Scientist: The target is a phage protein from Chlamydiia, possibly a single domain of it.

Target sequence: MENKFTWGDPVVIAKNAPLNFHPGEFASVCGFYKISSEEGAKEFQCKLGDWVYTVEFSDRSDIQIAELYLEKYDAK

Starting minibinder: GKTYRLTITVNVIREDGVVIETSGEKEIIAGDKELPPPNLGPLIAGLSVEEAREKLKEHTKRIARRHQKPKELEVEVVLVRLN

Folding the sequences together gives this model.
């Protein structure tokens, strides 16, 4: 399964994401990998084979979050 | 601004032996402040190609080290100017 986002893509955290994932906030993708363990899937509330992204916010803080909680931001 | 094709490949070997390879490609505009935050454009603004490549490599390594806890880490950055 192909990753939906790549390095530097602008994204927004889905409004339905858990509060600890900063729903509604804008970010930029600065890392990603595919979940290959059940522990990882549980941690990010996703499934084996799903993509997890590191996203960086405007204050340069970052989190890891599953693809299902990310939306493409289109400023154009 | 200058437009580049960026390819980043990250290879991680975790201490438990798990091997992770990720690769991605994107076109970016140096200095583009298209927001919200296109952190890569501002990050490389005003840099030569070689300087930008090294900065992106170090940024990517820092993120990978923080979140993937690699025993071994290799990051390759290819940056090609399109215009």
């Amino acid at each position: 399964m192909e990753n939906k986002f790549t390095w530097g893509d602008p994204v927004v955290i889905a409004k339905n994401a858990p509060l600890n994932f900063h729903p509604g906030e804008f970010a930029s993708v600065c890392g990603f990998y595919k979940i290959s363990s059940e522990e990882g899937a549980k941690e990010f509330q996703c499934k084996l084979g799903d993509w997890v992204y590191t996203v960086e916010f405007s204050d340069r803080s970052d989190i890891q979050i599953a693809e299902l909680y990310l939306e493409k931001y289109d400023a154009k | 601004g200058k437009t580049y094709r960026l390819t980043i490949t990250v290879n991680v070997i975790r201490e438990d032996g798990v091997v992770i390879e990720t690769s991605g490609e994107k076109e970016i505009i140096a200095g583009d402040k298209e927001l919200p935050p296109p952190n890569l454009g501002p990050l490389i603004a005003g840099l030569s190609v070689e300087e930008a490549r090294e900065k992106l490599k170090e940024h990517t390594k820092r993120i990978a080290r923080r979140h993937q806890k690699p025993k071994e880490l290799e990051v390759e950055v290819v940056l090609v100017r399109l215009n």

Colleague: All the structures and binding effects here are computed predictions, not laboratory measurements.

Scientist: Binder Val10, in the first strand, rests against target Trp7. I need a binder at least as good as the parent, here the starting design. Does p.Val10Ile clear that bar?

Colleague: Yes, it is predicted to match it. Isoleucine meets the same tryptophan, and its extra carbon seems to add little.

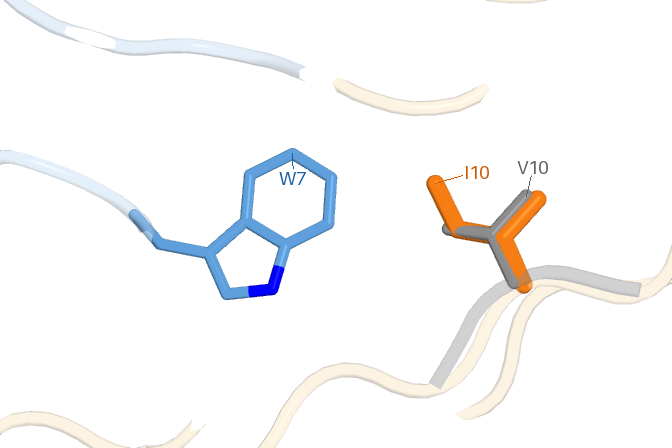
The p.Val10Ile site beside target Trp7, with the old side chain gray, the new one orange and target residues blue. The close-ups each come from a single predicted structure, whose polar contacts are dashed; the description keeps to bonds found in a majority of the models.

Scientist: Binder Leu35, in a loop, grazes target Ala75. Does the binder bind better with p.Leu35Thr?

Colleague: No, predicted binding is about the same. The smaller threonine has no lasting target contact, but there is little to lose.

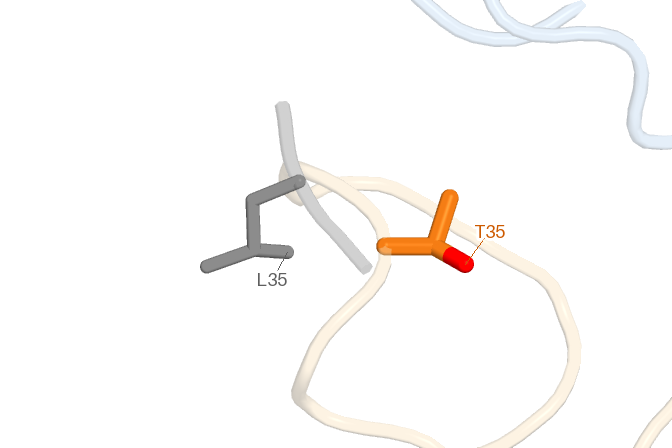
The p.Leu35Thr site, with no target residue close enough to draw.

Scientist: Binder Arg14, in the first strand, has no stable target contact. How does p.Arg14Lys change affinity?

Colleague: The prediction leaves it unchanged. Lysine keeps the positive charge and also stays clear of the target.

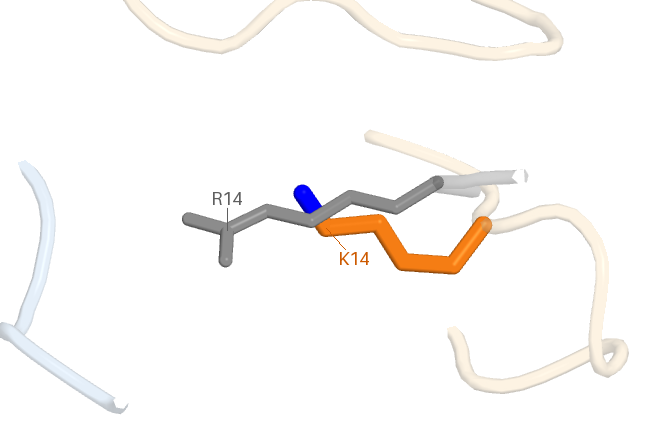
The p.Arg14Lys site, with the old binder overlaid on the new pose and no target residue in range.

Scientist: In the second strand, binder Ile20 lies against target Tyr33. Does p.Ile20Val weaken binding?

Colleague: No, modelled binding looks unaffected. The shorter valine only brushes the ring, so a close fit here seems optional.

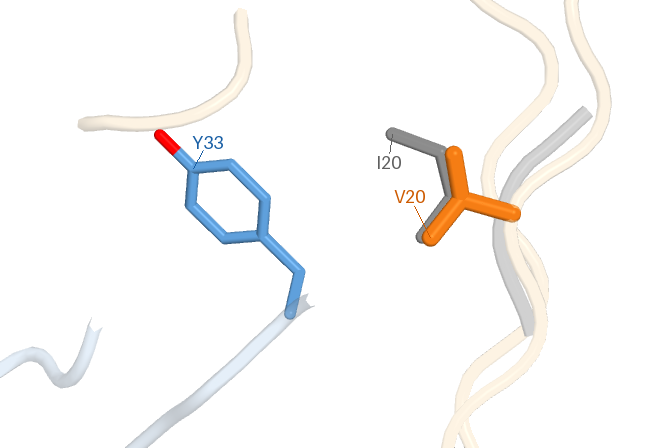
The p.Ile20Val replacement beside target Tyr33.

Scientist: Binder Glu34 is a loop residue without a regular target partner. Does p.Glu34Asp reduce affinity?

Colleague: No, predicted affinity seems steady. Aspartate carries the same charge on a shorter side chain and finds no partner either.

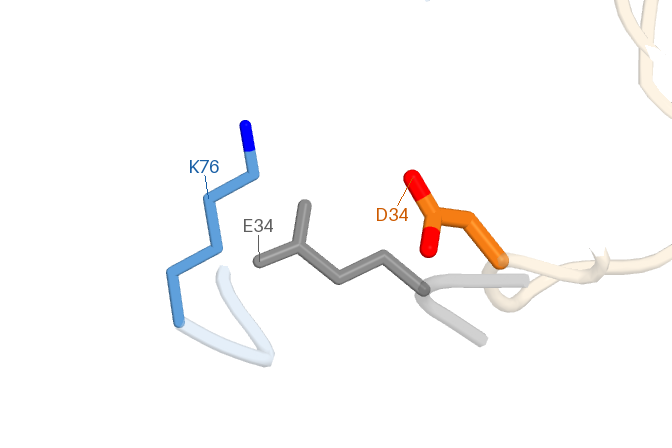
The p.Glu34Asp replacement with target Lys76.

Scientist: Binder Ile8, in the first strand, presses on target Trp7 and forms a backbone hydrogen bond with it. Would you expect p.Ile8Leu to destabilise the complex?

Colleague: No, predicted stability stays the same. Leucine keeps the hydrophobic contact, though the hydrogen bond disappears and binder Thr60 leaves that tryptophan. A new backbone hydrogen bond from binder Pro38 to target Ser28 may compensate.

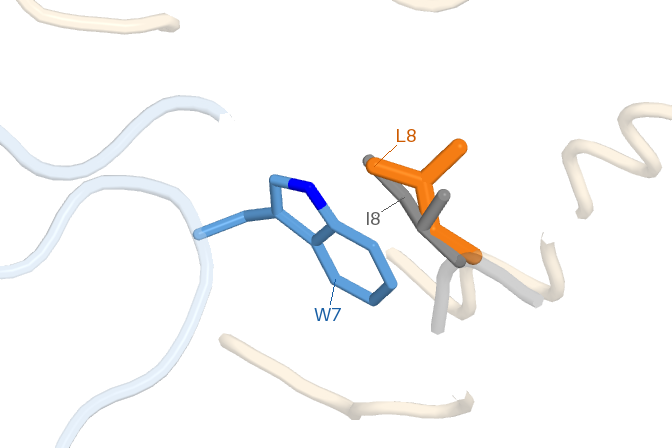
The p.Ile8Leu replacement beside target Trp7.

Scientist: Binder Pro37, in the loop, sits against target Phe26 and Ala27. Is the p.Pro37Ser candidate at least as good as the parent?

Colleague: Yes, the two are predicted to be level. Serine gives up those contacts, which suggests this proline's packing is dispensable.

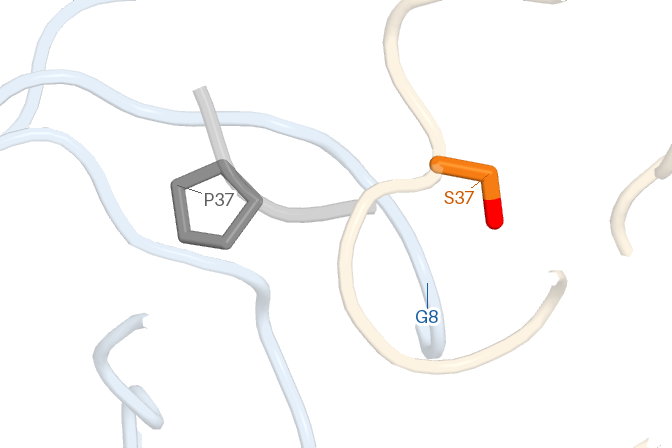
The p.Pro37Ser replacement with target Gly8, the old binder overlaid on the new pose.

Scientist: Binder Glu25, in the second strand, just reaches target Thr6. Is binding better with p.Glu25Gln?

Colleague: No, it is computed to be much the same. Glutamine makes the same glancing contact, so the charge appears unimportant.

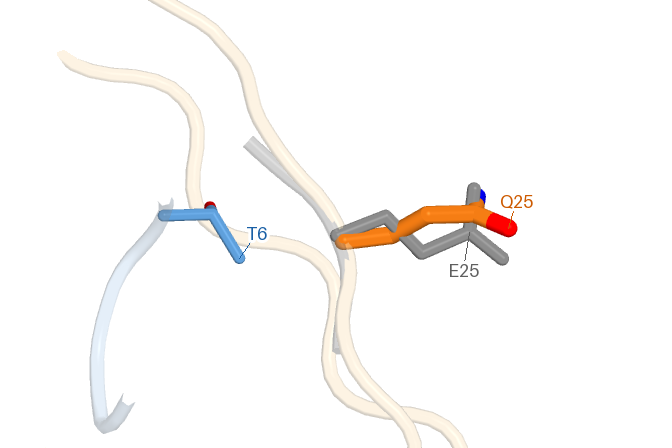
The p.Glu25Gln replacement beside target Thr6.

Scientist: Binder Asn39, in the loop, lightly touches target Ser28 and Arg60. What does p.Asn39Arg do to affinity?

Colleague: Probably nothing, by the predictions. Arginine skims target Pro10 instead and forms no salt bridge, trading one marginal contact for another.

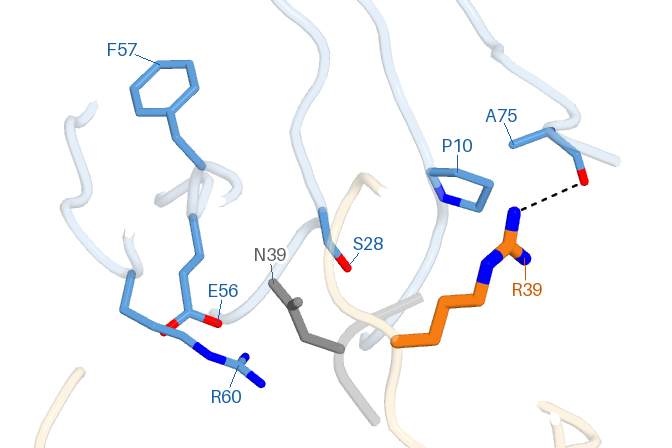
The p.Asn39Arg replacement among target Pro10, Ser28, Glu56, Phe57, Arg60 and Ala75.

Scientist: In the second helix, binder Arg66 leans on target Asp62 and forms a salt bridge with it. Does p.Arg66Val weaken binding?

Colleague: No, predicted binding holds, although valine loses touch with the target. The bridge may be worth little, as is common when water competes for both charges.

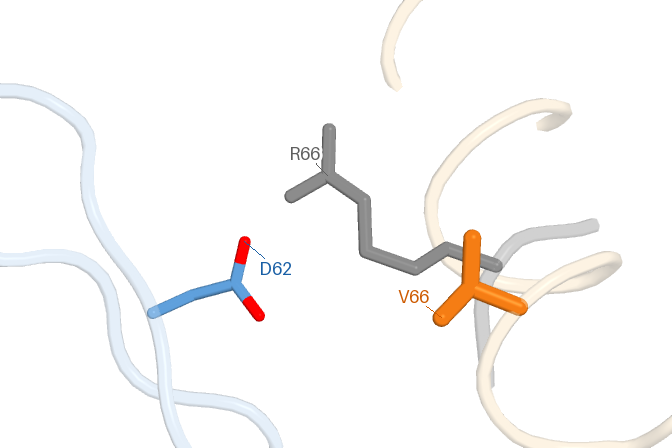
The p.Arg66Val replacement with target Asp62.

Scientist: Binder Lys26, in the second strand, lies along target Thr6, Gly8 and Asp9, making a salt bridge to the aspartate. Does p.Lys26Glu reduce affinity?

Colleague: Yes, predicted affinity falls, so the parent stays. Glutamate only grazes target Trp7 and Gly8, and the bridge is gone. Binder Ile8 also loses its hydrogen bond to target Trp7, while binder Thr22 and Leu40 part from target Tyr33 and Gly8 respectively. Placing a negative charge near the aspartate probably unsettles this edge, and a new salt bridge between binder Glu34 and target Arg60 does not make up for it.

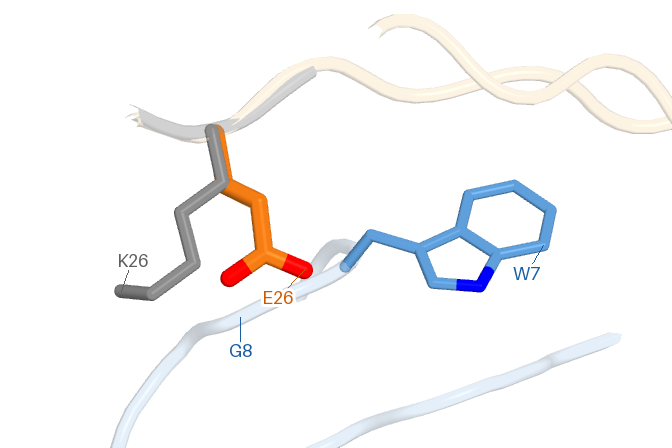
The p.Lys26Glu replacement with target Trp7 and Gly8, the old binder overlaid on the new pose.

Scientist: Binder Ala64, in the second helix, makes no consistent target contact. Would you expect p.Ala64Leu to destabilise the complex?

Colleague: No, the complex is predicted to be stabilised, and this candidate becomes the parent. Leucine does not engage the target either. However, binder Gln68 gains a hydrogen bond to target Gln64, while binder Arg66 and His67 lose packing against target Asp62 and Thr54 respectively. The larger side chain may change how the helix sits within the binder, an indirect effect.

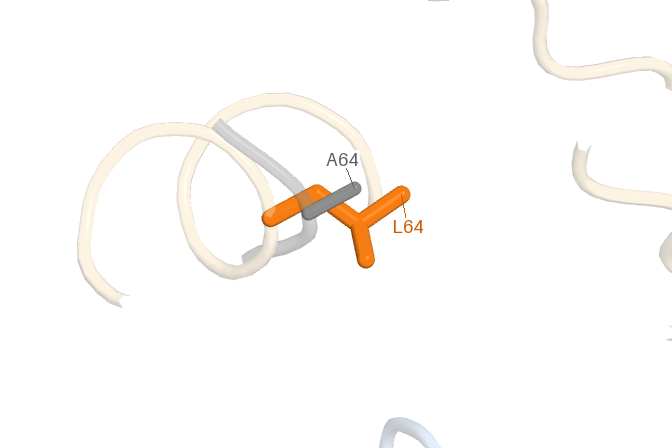
The p.Ala64Leu site, with no target residue close enough to draw.

Scientist: In that helix, binder His59 hydrogen-bonds to target Glu56. Does p.His59Tyr at least equal the new parent?

Colleague: Yes, it is predicted to match it, so the parent stays. Tyrosine keeps the hydrogen bond and adds packing against target Cys30 and Glu56. Losses elsewhere may offset that: binder Lys26 no longer nestles against target Asp9, nor binder Pro38 against target Ala27.

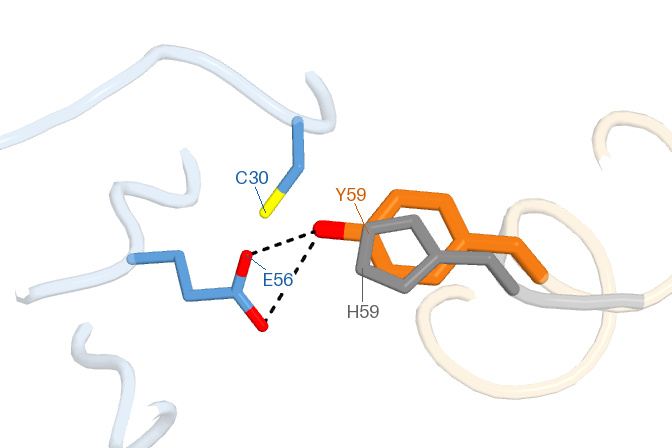
The p.His59Tyr replacement with target Cys30 and Glu56.

Scientist: In this parent, the binder's loop residue Pro36 only skims target Phe26 and Tyr73. Does p.Pro36Asp improve binding?

Colleague: No, modelled binding is about the same. Aspartate makes no lasting contact, but such light touches probably contribute little.

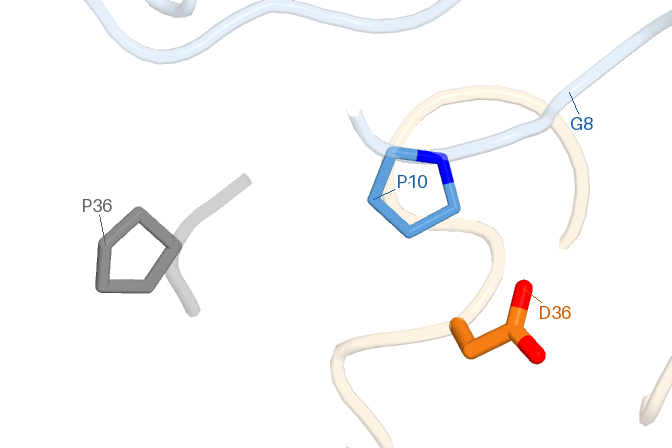
The p.Pro36Asp replacement with target Gly8 and Pro10, the old binder overlaid on the new pose.

Scientist: Binder Leu43, in the first helix, brushes target Arg60. How does p.Leu43Trp change affinity?

Colleague: It is expected to leave it unchanged. An aromatic ring can stack against arginine, but this one still makes only slight contact.

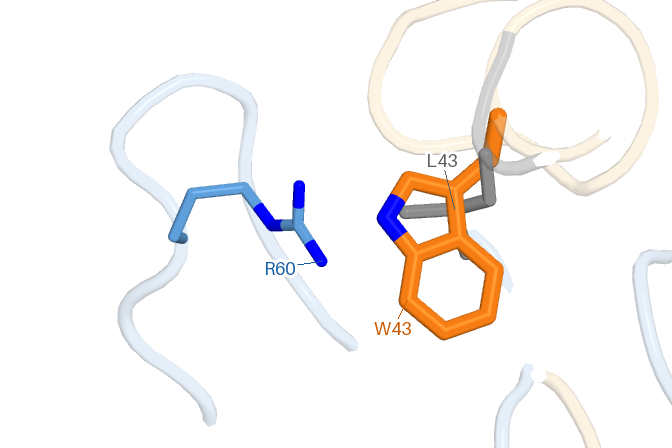
The p.Leu43Trp replacement beside target Arg60.

Scientist: At that same leucine, does p.Leu43Phe weaken binding?

Colleague: No, computed binding looks unaffected. Phenylalanine has no persistent target contact, so this position seems too peripheral for either ring to matter.

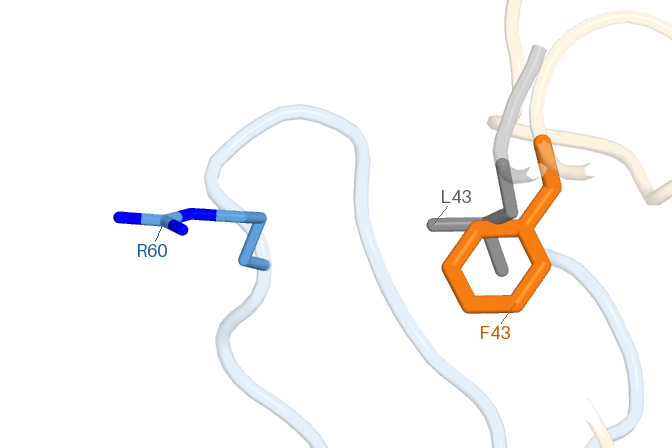
The p.Leu43Phe replacement with target Arg60.

Scientist: Next door, binder Pro42 has no firm contact with the target. Does p.Pro42Leu reduce affinity?

Colleague: No, predicted affinity increases, giving a new parent that also retains Leu64. The new leucine stays off the target, but the preceding loop changes its contacts. Binder Leu35 settles against target Pro10 and Tyr73, and binder Pro38 against target Glu56, while binder Pro37 releases target Pro10, Phe26 and Tyr73. Proline restricts the backbone, so removing it may let the loop fit better.

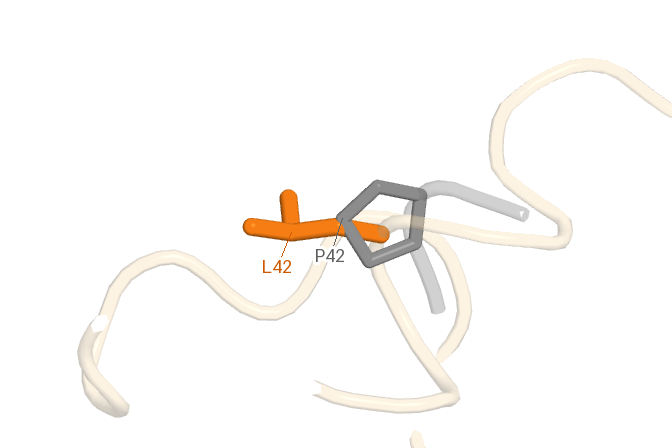
The p.Pro42Leu site, with no target residue close enough to draw.

Scientist: Here binder His59 still hydrogen-bonds to target Glu56. Would you expect p.His59Tyr to destabilise this complex?

Colleague: No, the model indicates a more stable complex, and the tyrosine is carried forward. It again keeps the hydrogen bond and rests on target Cys30 and Glu56, this time without losses elsewhere. The parents in the two comparisons differ only at binder position 42, so the rearranged loop may be what lets the larger ring pay off.

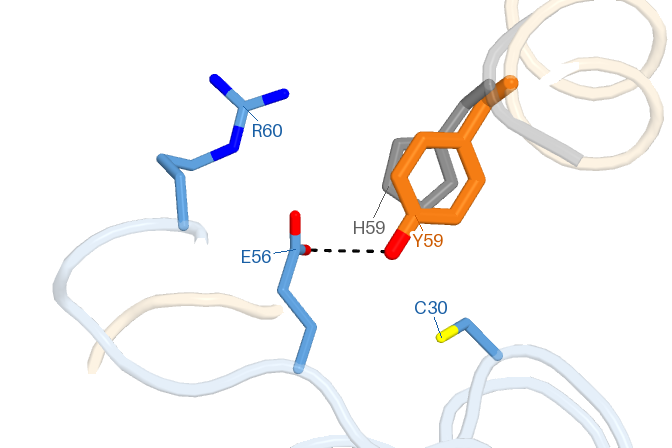
The p.His59Tyr replacement with target Cys30, Glu56 and Arg60.

Scientist: Binder Glu34 still lacks a regular target partner. Does p.Glu34Asp hold its own against this parent?

Colleague: Yes, it is predicted to match it, and the parent stays. As before, neither acidic side chain engages the target.

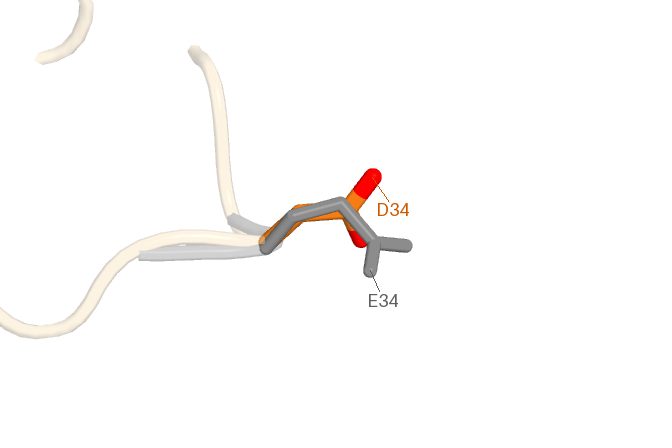
The p.Glu34Asp site, with no target residue close enough to draw.

Scientist: Which design comes out best overall?

Colleague: The one combining p.Ala64Leu, p.Pro42Leu and p.His59Tyr. It is predicted to bind far better than the start, with a confidently modelled interface.

Final sequence: GKTYRLTITVNVIREDGVVIETSGEKEIIAGDKELPPPNLGLLIAGLSVEEAREKLKEYTKRILRRHQKPKELEVEVVLVRLN

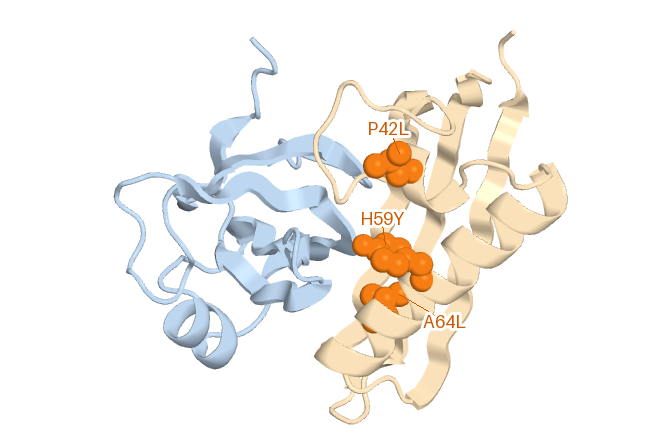
The final complex, with the target pale blue, the binder pale orange and the side chains that differ from the start as orange spheres.

Scientist: What does this target want from a binder?

Colleague: The predictions favor a positive side chain at binder position 26, paired with target Asp9. Target Trp7 is covered by binder positions 8, 10 and 60, with either tested aliphatic residue suiting 8 and 10. Binder Ile20 and Thr22 meet target Tyr33, and binder Leu35, Pro36 and Pro38 spread across target Pro10, Tyr73 and Phe26.

Along the second helix, they favor tyrosine at binder position 59, offering a ring to target Cys30 and a hydrogen bond to target Glu56, though its advantage appears only with binder Leu42 present. Binder Ile63 supplies hydrophobic contact with target Cys30 and Thr54, while binder His67 and Gln68 hydrogen-bond to target Asp62 and Gln64 respectively. These last roles rest on the modelled structure, since those residues are never replaced.

Leucines at binder positions 42 and 64 are also favored, apparently for shaping the binder. Extra bulk at binder position 43 brings no predicted gain, and binder Arg66's salt bridge looks optional in the starting design. The clearest thing to avoid is a negative charge at binder position 26, facing target Asp9.